# Reading an antibody interface with an Enterocloster HPr domain

An aspartate at the very end of the target sequence sits among the heavy-chain loops of an antibody Fv. It marks one edge of a site that runs across a helix to a neighboring strand. The target is an HPr domain-containing protein from Enterocloster.

Target sequence: MIKSAFSASDNQTLYRNQMKLLIQTGCKYSCRVTVDLAGRRFNAKSMMHIGDIKAGDRFELLFDGEDEIRALEEYSRVLETD

Starting Fv: VH: QVQLQESGPGLVKPSETLSLTCTVSGFSVSNYRWHWVRQAPGKGLEWLGVIKKSGKTEYNTPFTSRLTISVDTSKNQFSLKLSSVTAADTAVYYCARNQPGTFDHWGQGTLVTVSS VL: EIVLTQSPDFQSVTPKEKVTITCRASQSVSSRFHWYQQKPDQSPKLLIKHVYVLVSGIPSRFSGSGSGTDFTLTINSLEAEDAATYYCQQDDEYPFTFGQGTKLEIK

Backbone model:
Amino acid sequence: MIKSAFSASDNQTLYRNQMKLLIQTGCKYSCRVTVDLAGRRFNAKSMMHIGDIKAGDRFELLFDGEDEIRALEEYSRVLETD
Amino acid sequence: QVQLQESGPGLVKPSETLSLTCTVSGFSVSNYRWHWVRQAPGKGLEWLGVIKKSGKTEYNTPFTSRLTISVDTSKNQFSLKLSSVTAADTAVYYCARNQPGTFDHWGQGTLVTVSS
Amino acid sequence: EIVLTQSPDFQSVTPKEKVTITCRASQSVSSRFHWYQQKPDQSPKLLIKHVYVLVSGIPSRFSGSGSGTDFTLTINSLEAEDAATYYCQQDDEYPFTFGQGTKLEIK
């Protein structure tokens, strides 16, 4: 299992695109992808709690599975706004 | 093939401004974050700062008042200016790309000596 | 600021022996923790990314481990070409920081 820190953009257009990519990117990988938002954990591959991440929030992604490194690297690329 | 190459004067007088340029080949300078790292003779690596895709910068704490990193998209280059230099600024200066979160490409480094 | 402290600063080692270099962080670091090798008059070279992932082309005698504040680089059977200075590095938060370096020499 590995984890990394991420930030939701303050810009609403970038933020909405980030939330879309958060789910879409996870669907490419078999590993478990978990959001840790201020200690609360939920499935990154599900739309159920993604709305809890607000523009400007800092959160972590936890990756657990055989392709966890590849998932970390792609998430780092696609969620990078700057 | 991707290359980063530092260029600039090898000798700078105290109190003047150290100015270096990194020429980027194989990638658009607009699409990545670009870093400067230095190494004083016989010493370790010291991160100086980064310029991000938006043009926003982050500088290491000791350098916030003296360091400027900038991009010239027309020349596919990014640059470092370090003002008010002293002998303590004598170092090999490296430009580097950080992707995805690692320094995977480095220039060959250029020695800048601060001396009268 | 996350301060990285390596141990030892210097080690003289006989070929074929196991070498262990440690790096301690002043606060917890995520998997944004990496190891570099630098030979004299050369740029640093990425060896291990994300704590334990061996970069393509790096010999399998190199390995990394650790979490939180304690990280280790291991060379299981030292070769003469491994004589270099080794640096740990974090990019978990700005400012990015390096350890002070560990110089390995061959006896």
């Amino acid at each position: 299992m590995i984890k990394s820190a991420f930030s939701a953009s303050d810009n609403q257009t970038l933020y909405r695109n980030q939330m879309k990519l958060l789910i879409q990117t996870g669907c490419k990988y078999s590993c478990r992808v978990t959001v840790d938002l201020a200690g609360r954990r939920f499935n990154a591959k599900s739309m159920m709690h993604i709305g809890d991440i607000k523009a400007g929030d800092r959160f972590e992604l936890l990756f657990d599975g055989e392709d966890e490194i590849r998932a970390l690297e792609e998430y780092s690329r696609v969620l990078e706004t700057d | 093939q991707v290359q980063l190459q530092e260029s600039g004067p090898g000798l700078v007088k105290p109190s003047e401004t150290l100015s270096l340029t990194c020429t980027v080949s194989g990638f658009s300078v607009s699409n990545y974050r670009w870093h400067w790292v230095r190494q004083a003779p016989g010493k370790g690596l010291e991160w100086l700062g980064v310029i991000k895709k938006s043009g926003k910068t982050e500088y290491n704490t000791p350098f916030t008042s003296r360091l400027t990193i900038s991009v010239d998209t027309s020349k596919n280059q990014f640059s470092l200016k370090l003002s008010s230099v002293t002998a303590a600024d004598t170092a090999v200066y490296y430009c580097a790309r950080n992707q995805p979160g690692t320094f995977d490409h480095w220039g060959q480094g250029t020695l800048v000596t601060v001396s009268s | 600021e996350i301060v990285l402290t390596q141990s030892p600063d210097f080690q003289s080692v006989t070929p074929k022996e196991k070498v262990t270099i440690t790096c301690r962080a002043s606060q917890s670091v995520s998997s944004r923790f990496h190891w570099y090798q630098q030979k004299p008059d050369q740029s640093p070279k990425l060896l291990i990314k994300h704590v334990y992932v061996l970069v393509s082309g790096i010999p399998s005698r190199f390995s990394g481990s650790g979490s939180g504040t304690d990280f280790t680089l291991t060379i299981n059977s030292l070769e003469a070409e491994d004589a270099a200075t080794y640096y740990c590095q974090q990019d978990d938060e700005y400012p990015f920081t390096f350890g002070q370096g560990t110089k390995l020499e061959i006896k």

Every structure and binding outcome here is predicted, not measured. HC and LC mark the binder's heavy and light chains, each numbered sequentially. Each round tests a replacement against the baseline, the best design so far.

## Round 1: HC G101L

Q: HC Gly101, in CDR-H3, has no lasting contact with the target. Does G101L weaken the interaction?

A: No, the predicted interaction tightens, and G101L joins the baseline. Leucine rests against target Leu72 and Ser76, while LC His50 gains a hydrogen bond to target Glu73. The side chain probably covers helix surface that glycine leaves bare.

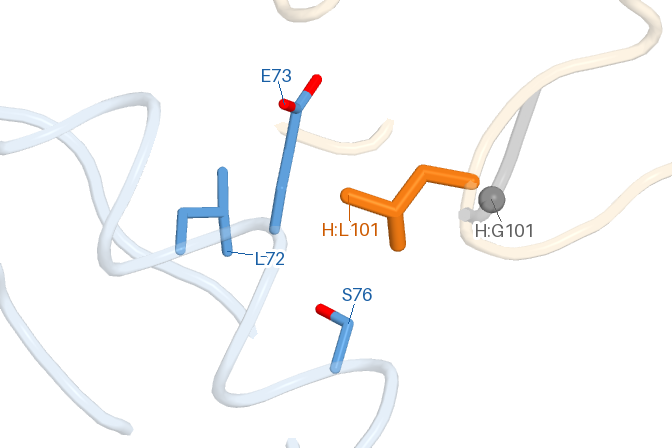
HC G101L beside target Leu72, Glu73 and Ser76, with the old residue gray, the new orange and the target's blue. These views use one predicted model apiece and draw its polar contacts as dashes; the description keeps to bonds found in a majority of the models.

## Round 2: LC V53I

Q: LC Val53, in CDR-L2, lies against target Ile69. Should I expect V53I to leave binding intact, or change it?

A: Expect a change for the worse, so valine stays. Isoleucine still meets Ile69, but LC His50 loses its hydrogen bond to target Glu73. The extra bulk may nudge the loop away from the helix.

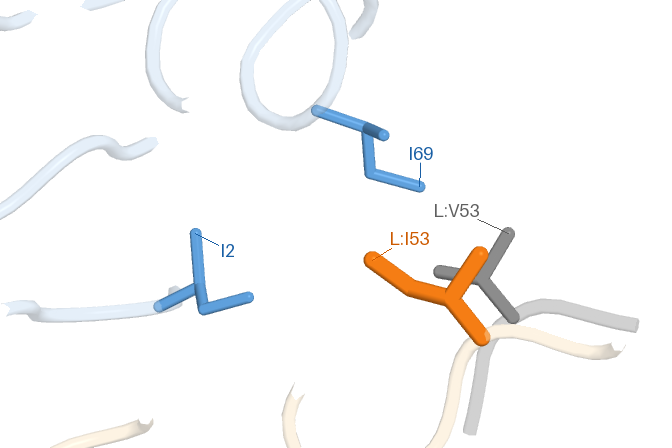
LC V53I with target Ile2 and Ile69.

## Round 3: HC L101I

Q: HC Leu101 touches target Leu72 and Ser76. Is L101I deleterious to binding?

A: No, it is predicted to be about neutral, and leucine stays. Isoleucine keeps Ser76 and loses Leu72, while HC Lys53 and HC Pro100 add packing nearby. Either hydrophobic shape seems acceptable.

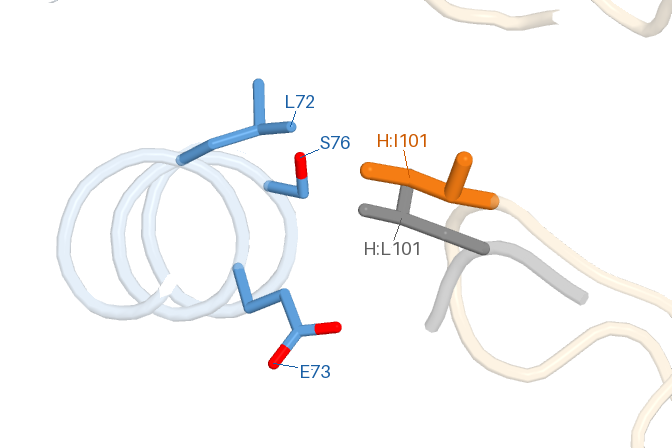
HC L101I with target Leu72, Glu73 and Ser76.

## Round 4: LC S31R

Q: LC Ser31, in CDR-L1, touches target Ile2 and hydrogen-bonds to the backbone of target Lys3 through both its own backbone and its side chain. Does S31R weaken the interaction?

A: Yes, the predicted interaction is far weaker, and serine stays. The complex cannot be modelled reliably, so its contacts are unknown. Arginine may be too long for such a close approach between backbones.

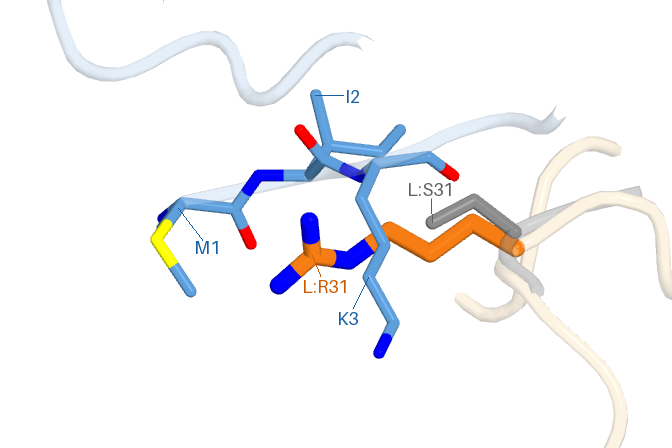
LC S31R laid onto the baseline's pose, with target Met1, Ile2 and Lys3.

## Round 5: LC S30T

Q: LC Ser30, also in CDR-L1, rests on target Lys3. Should I expect S30T to leave binding intact, or change it?

A: Expect a change for the better; S30T enters the baseline. Threonine reaches target Ser4 as well as Lys3. Its added methyl group plausibly improves the fit along the strand without sacrificing the hydroxyl.

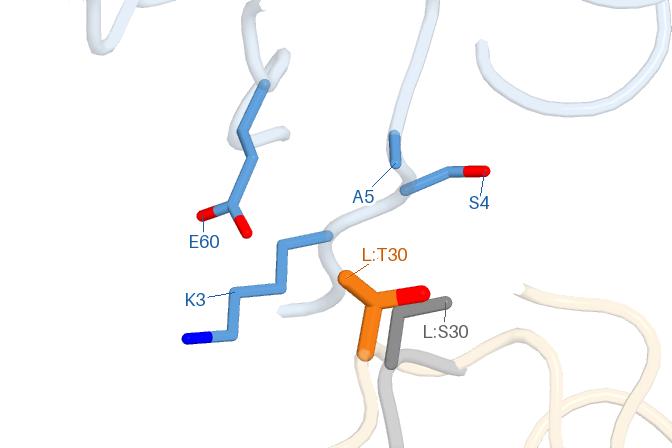
LC S30T with target Lys3, Ser4, Ala5 and Glu60.

## Round 6: LC V53A

Q: LC Val53 contacts target Ile69 on the helix. Is V53A deleterious to binding?

A: No, it is predicted to be highly advantageous, and it carries forward. Alanine still touches Ile69, and LC His50 now nestles against target Glu73. Given the isoleucine result, a smaller side chain likely lets CDR-L2 settle closer.

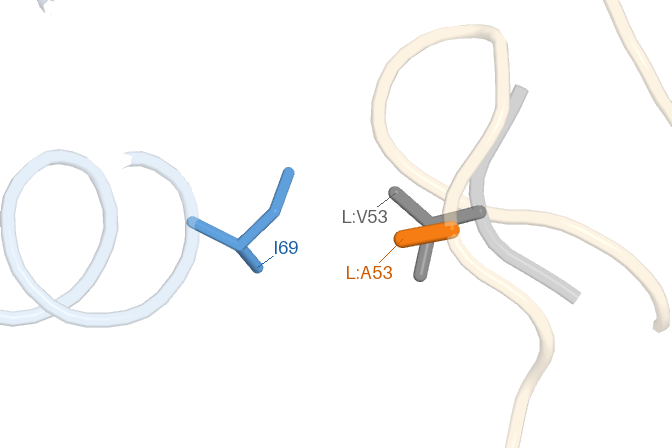
LC V53A with target Ile69.

## Round 7: HC L101E

Q: In the current baseline, HC Leu101 leans on target Glu73. Does L101E weaken the interaction?

A: Yes, it weakens the modelled interaction, so leucine remains. Glutamate touches and hydrogen-bonds to target Ser76, and LC Arg32 bonds to the backbone of target Ala5, but HC Arg33 loses its packing against target Asp82. Putting a negative charge near Glu73 may cost more than the new bonds return.

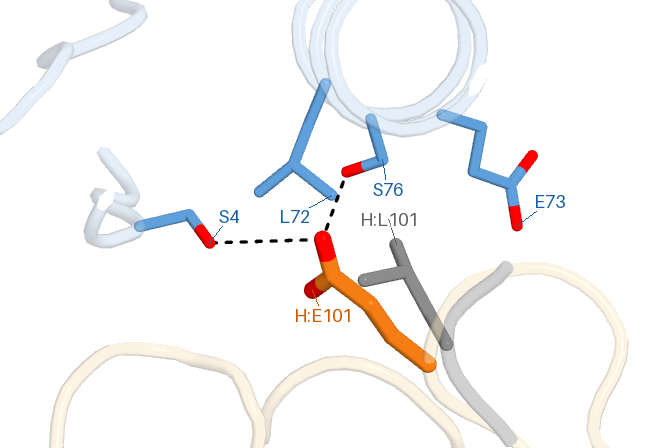
HC L101E with target Ser4, Leu72, Glu73 and Ser76.

## Round 8: LC K49S

Q: LC Lys49, a framework residue, forms a salt bridge with target Glu73. Should I expect K49S to leave binding intact, or change it?

A: Expect a large change for the worse; lysine stays. Serine makes no persistent contact, and LC His50 loses its hydrogen bond to Glu73. Heavy-chain packing against target Arg77 and Asp82 also suffers, suggesting that the bridge helps seat the whole Fv.

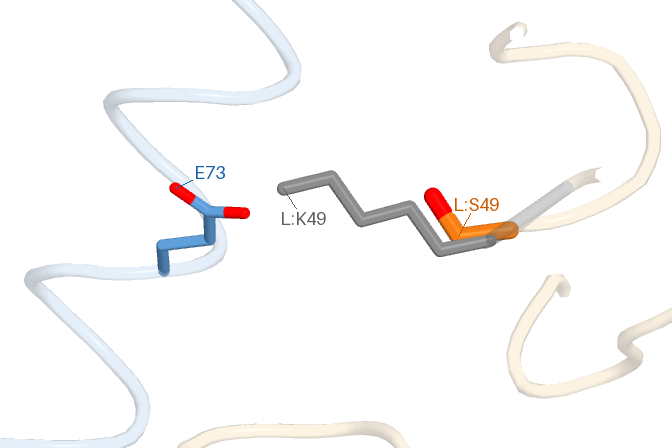
LC K49S with target Glu73.

## Round 9: LC R32G

Q: LC Arg32, in CDR-L1, only grazes target Lys3, Ser4 and Ser76. Is R32G deleterious to binding?

A: Yes, it is computed to be deleterious, and arginine is kept. Glycine has no stable contact. LC Thr30 trades packing against target Ser4 for a hydrogen bond to the Lys3 backbone, and LC Ser31 bonds to Ser4. These shifts do not readily explain the loss; glycine may make the loop too flexible.

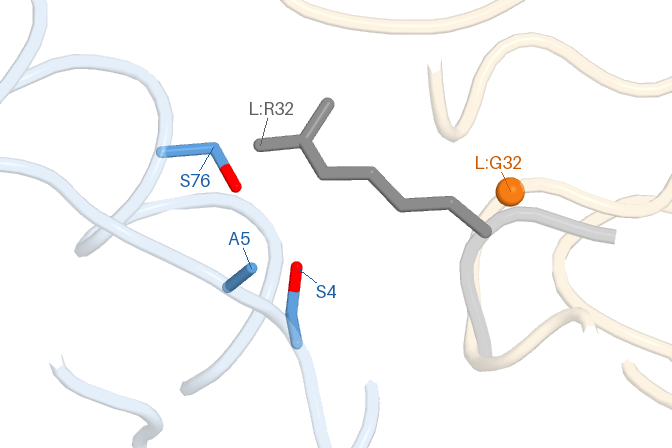
LC R32G with target Ser4, Ala5 and Ser76.

## Round 10: LC Y52S

Q: LC Tyr52, in CDR-L2, lies across target Ile2 and Ile69 and hydrogen-bonds to target Glu68. Does Y52S weaken the interaction?

A: Yes, predicted binding falls sharply, so tyrosine remains. Serine holds none of these contacts. It keeps a hydroxyl, but apparently lacks the reach to use it or to cover the isoleucines.

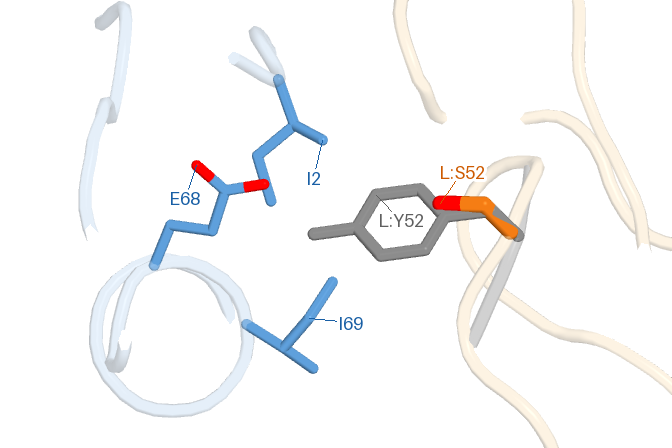
LC Y52S with target Ile2, Glu68 and Ile69.

## Round 11: LC Y52K

Q: LC Tyr52 offers its ring to target Ile2 and Ile69 and its hydroxyl to Glu68. Should I expect Y52K to leave binding intact, or change it?

A: Expect a change for the worse, leaving the baseline as it is. Lysine forms a salt bridge with Glu68 but abandons the isoleucines, and some heavy-chain packing disappears. Charge pairing seems an incomplete substitute for the ring's hydrophobic surface.

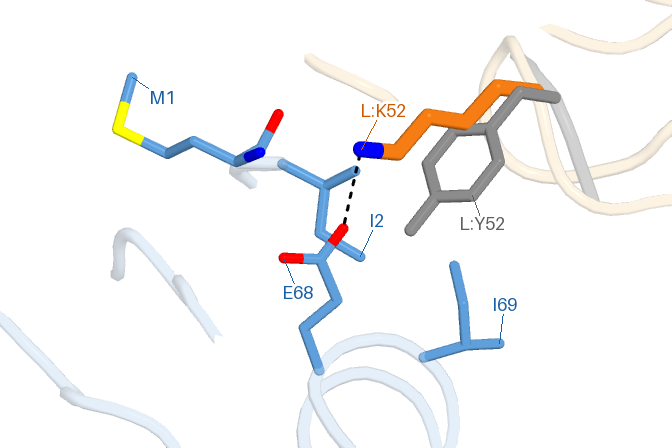
LC Y52K with target Met1, Ile2, Glu68 and Ile69.

## Round 12: LC K49D

Q: LC Lys49 pairs with the negative charge of target Glu73. Is K49D deleterious to binding?

A: Yes, it is predicted to be severely deleterious and is set aside. No dependable bound arrangement emerges. Repulsion is a reasonable guess, since an acid would now face another acid.

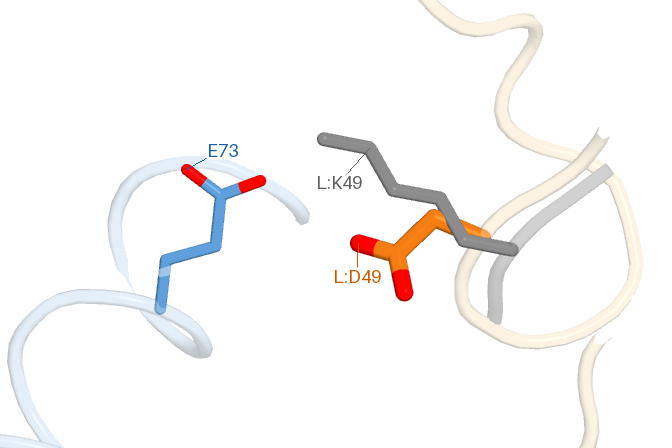
LC K49D with target Glu73.

## Round 13: LC S31N

Q: LC Ser31 sits against target Ile2 and bonds to the backbone of target Lys3. Does S31N weaken the interaction?

A: Yes, it greatly weakens the computed interaction, and serine is retained. Asparagine keeps the Ile2 contact and a side-chain bond to Lys3, but the backbone-to-backbone bond goes, and LC Thr30 lifts off target Lys3 and Ser4. As with arginine, size is the likely problem.

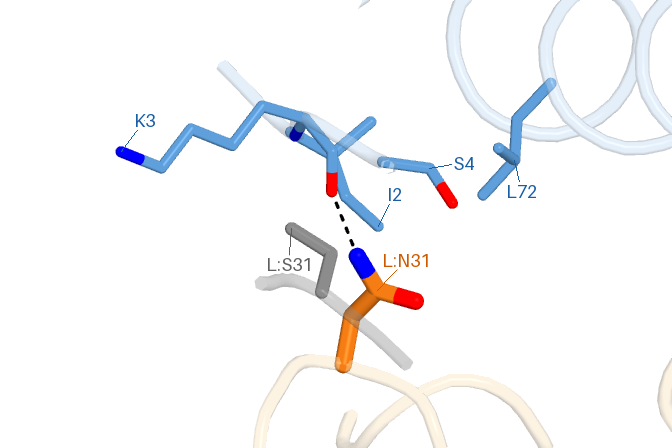
LC S31N with target Ile2, Lys3, Ser4 and Leu72.

## Round 14: LC A53L

Q: LC Ala53 touches target Ile69. Should I expect A53L to leave binding intact, or change it?

A: Expect much worse binding; alanine stays. Leucine also reaches Ile69, but LC His50 no longer presses against target Glu73. Every residue tried here meets Ile69, so the difference probably lies in how closely the neighbors can approach.

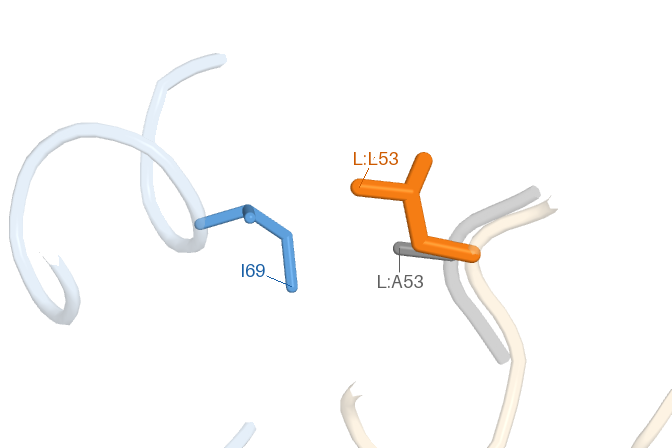
LC A53L with target Ile69.

## Round 15: LC K49H

Q: LC Lys49 holds its salt bridge to target Glu73. Is K49H deleterious to binding?

A: Yes, strongly so in the prediction, and lysine remains. Histidine only brushes target Ile69 and Glu73, and LC His50 loses its contacts with both. Shorter and mostly uncharged at neutral pH, histidine presumably cannot sustain the bridge.

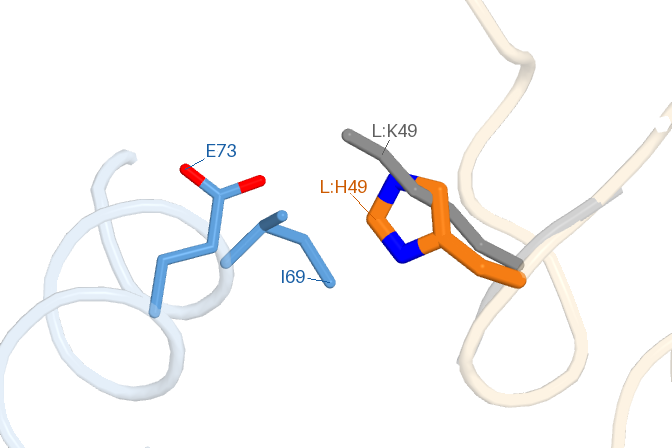
LC K49H with target Ile69 and Glu73.

## HC G101L + LC S30T + LC V53A

The best design in the series combines these replacements. It has a confidently modelled interface and is predicted to bind far better than the start.

Final Fv: VH: QVQLQESGPGLVKPSETLSLTCTVSGFSVSNYRWHWVRQAPGKGLEWLGVIKKSGKTEYNTPFTSRLTISVDTSKNQFSLKLSSVTAADTAVYYCARNQPLTFDHWGQGTLVTVSS VL: EIVLTQSPDFQSVTPKEKVTITCRASQSVTSRFHWYQQKPDQSPKLLIKHVYALVSGIPSRFSGSGSGTDFTLTINSLEAEDAATYYCQQDDEYPFTFGQGTKLEIK

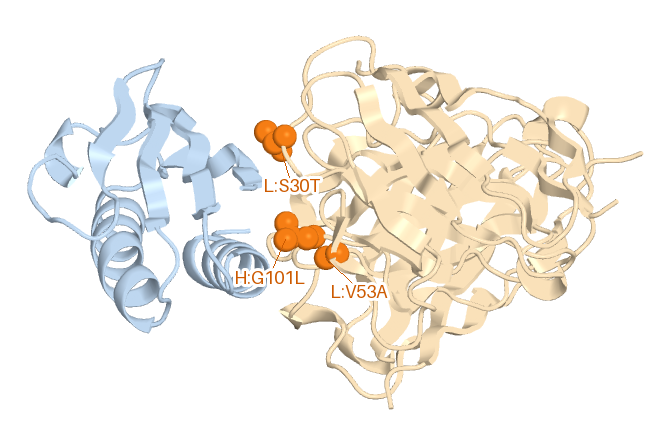
The final complex, with the target pale blue, the binder pale orange and the side chains of HC G101L + LC S30T + LC V53A as orange spheres.

## What this target wants

Along the helix, the predictions favor a long, positive side chain at LC 49 for target Glu73, and tyrosine at LC 52 to span target Ile2, Ile69 and Glu68. They prefer a small alanine at LC 53, which seems to let LC His50 approach closely, and a hydrophobic leucine or isoleucine at HC 101.

Along the strand, they favor serine at LC 31 for backbone pairing with target Lys3, flanked by LC Thr30 and LC Arg32. At the tail, HC Arg33, Lys52, Lys53, Ser54 and Gln99 meet target Glu80 and Asp82, although no round tests those positions.

The predictions argue against bulk at LC 31 or LC 53, glycine at LC 32 or HC 101, an acid near target Glu73, and giving up either the charge at LC 49 or the ring at LC 52.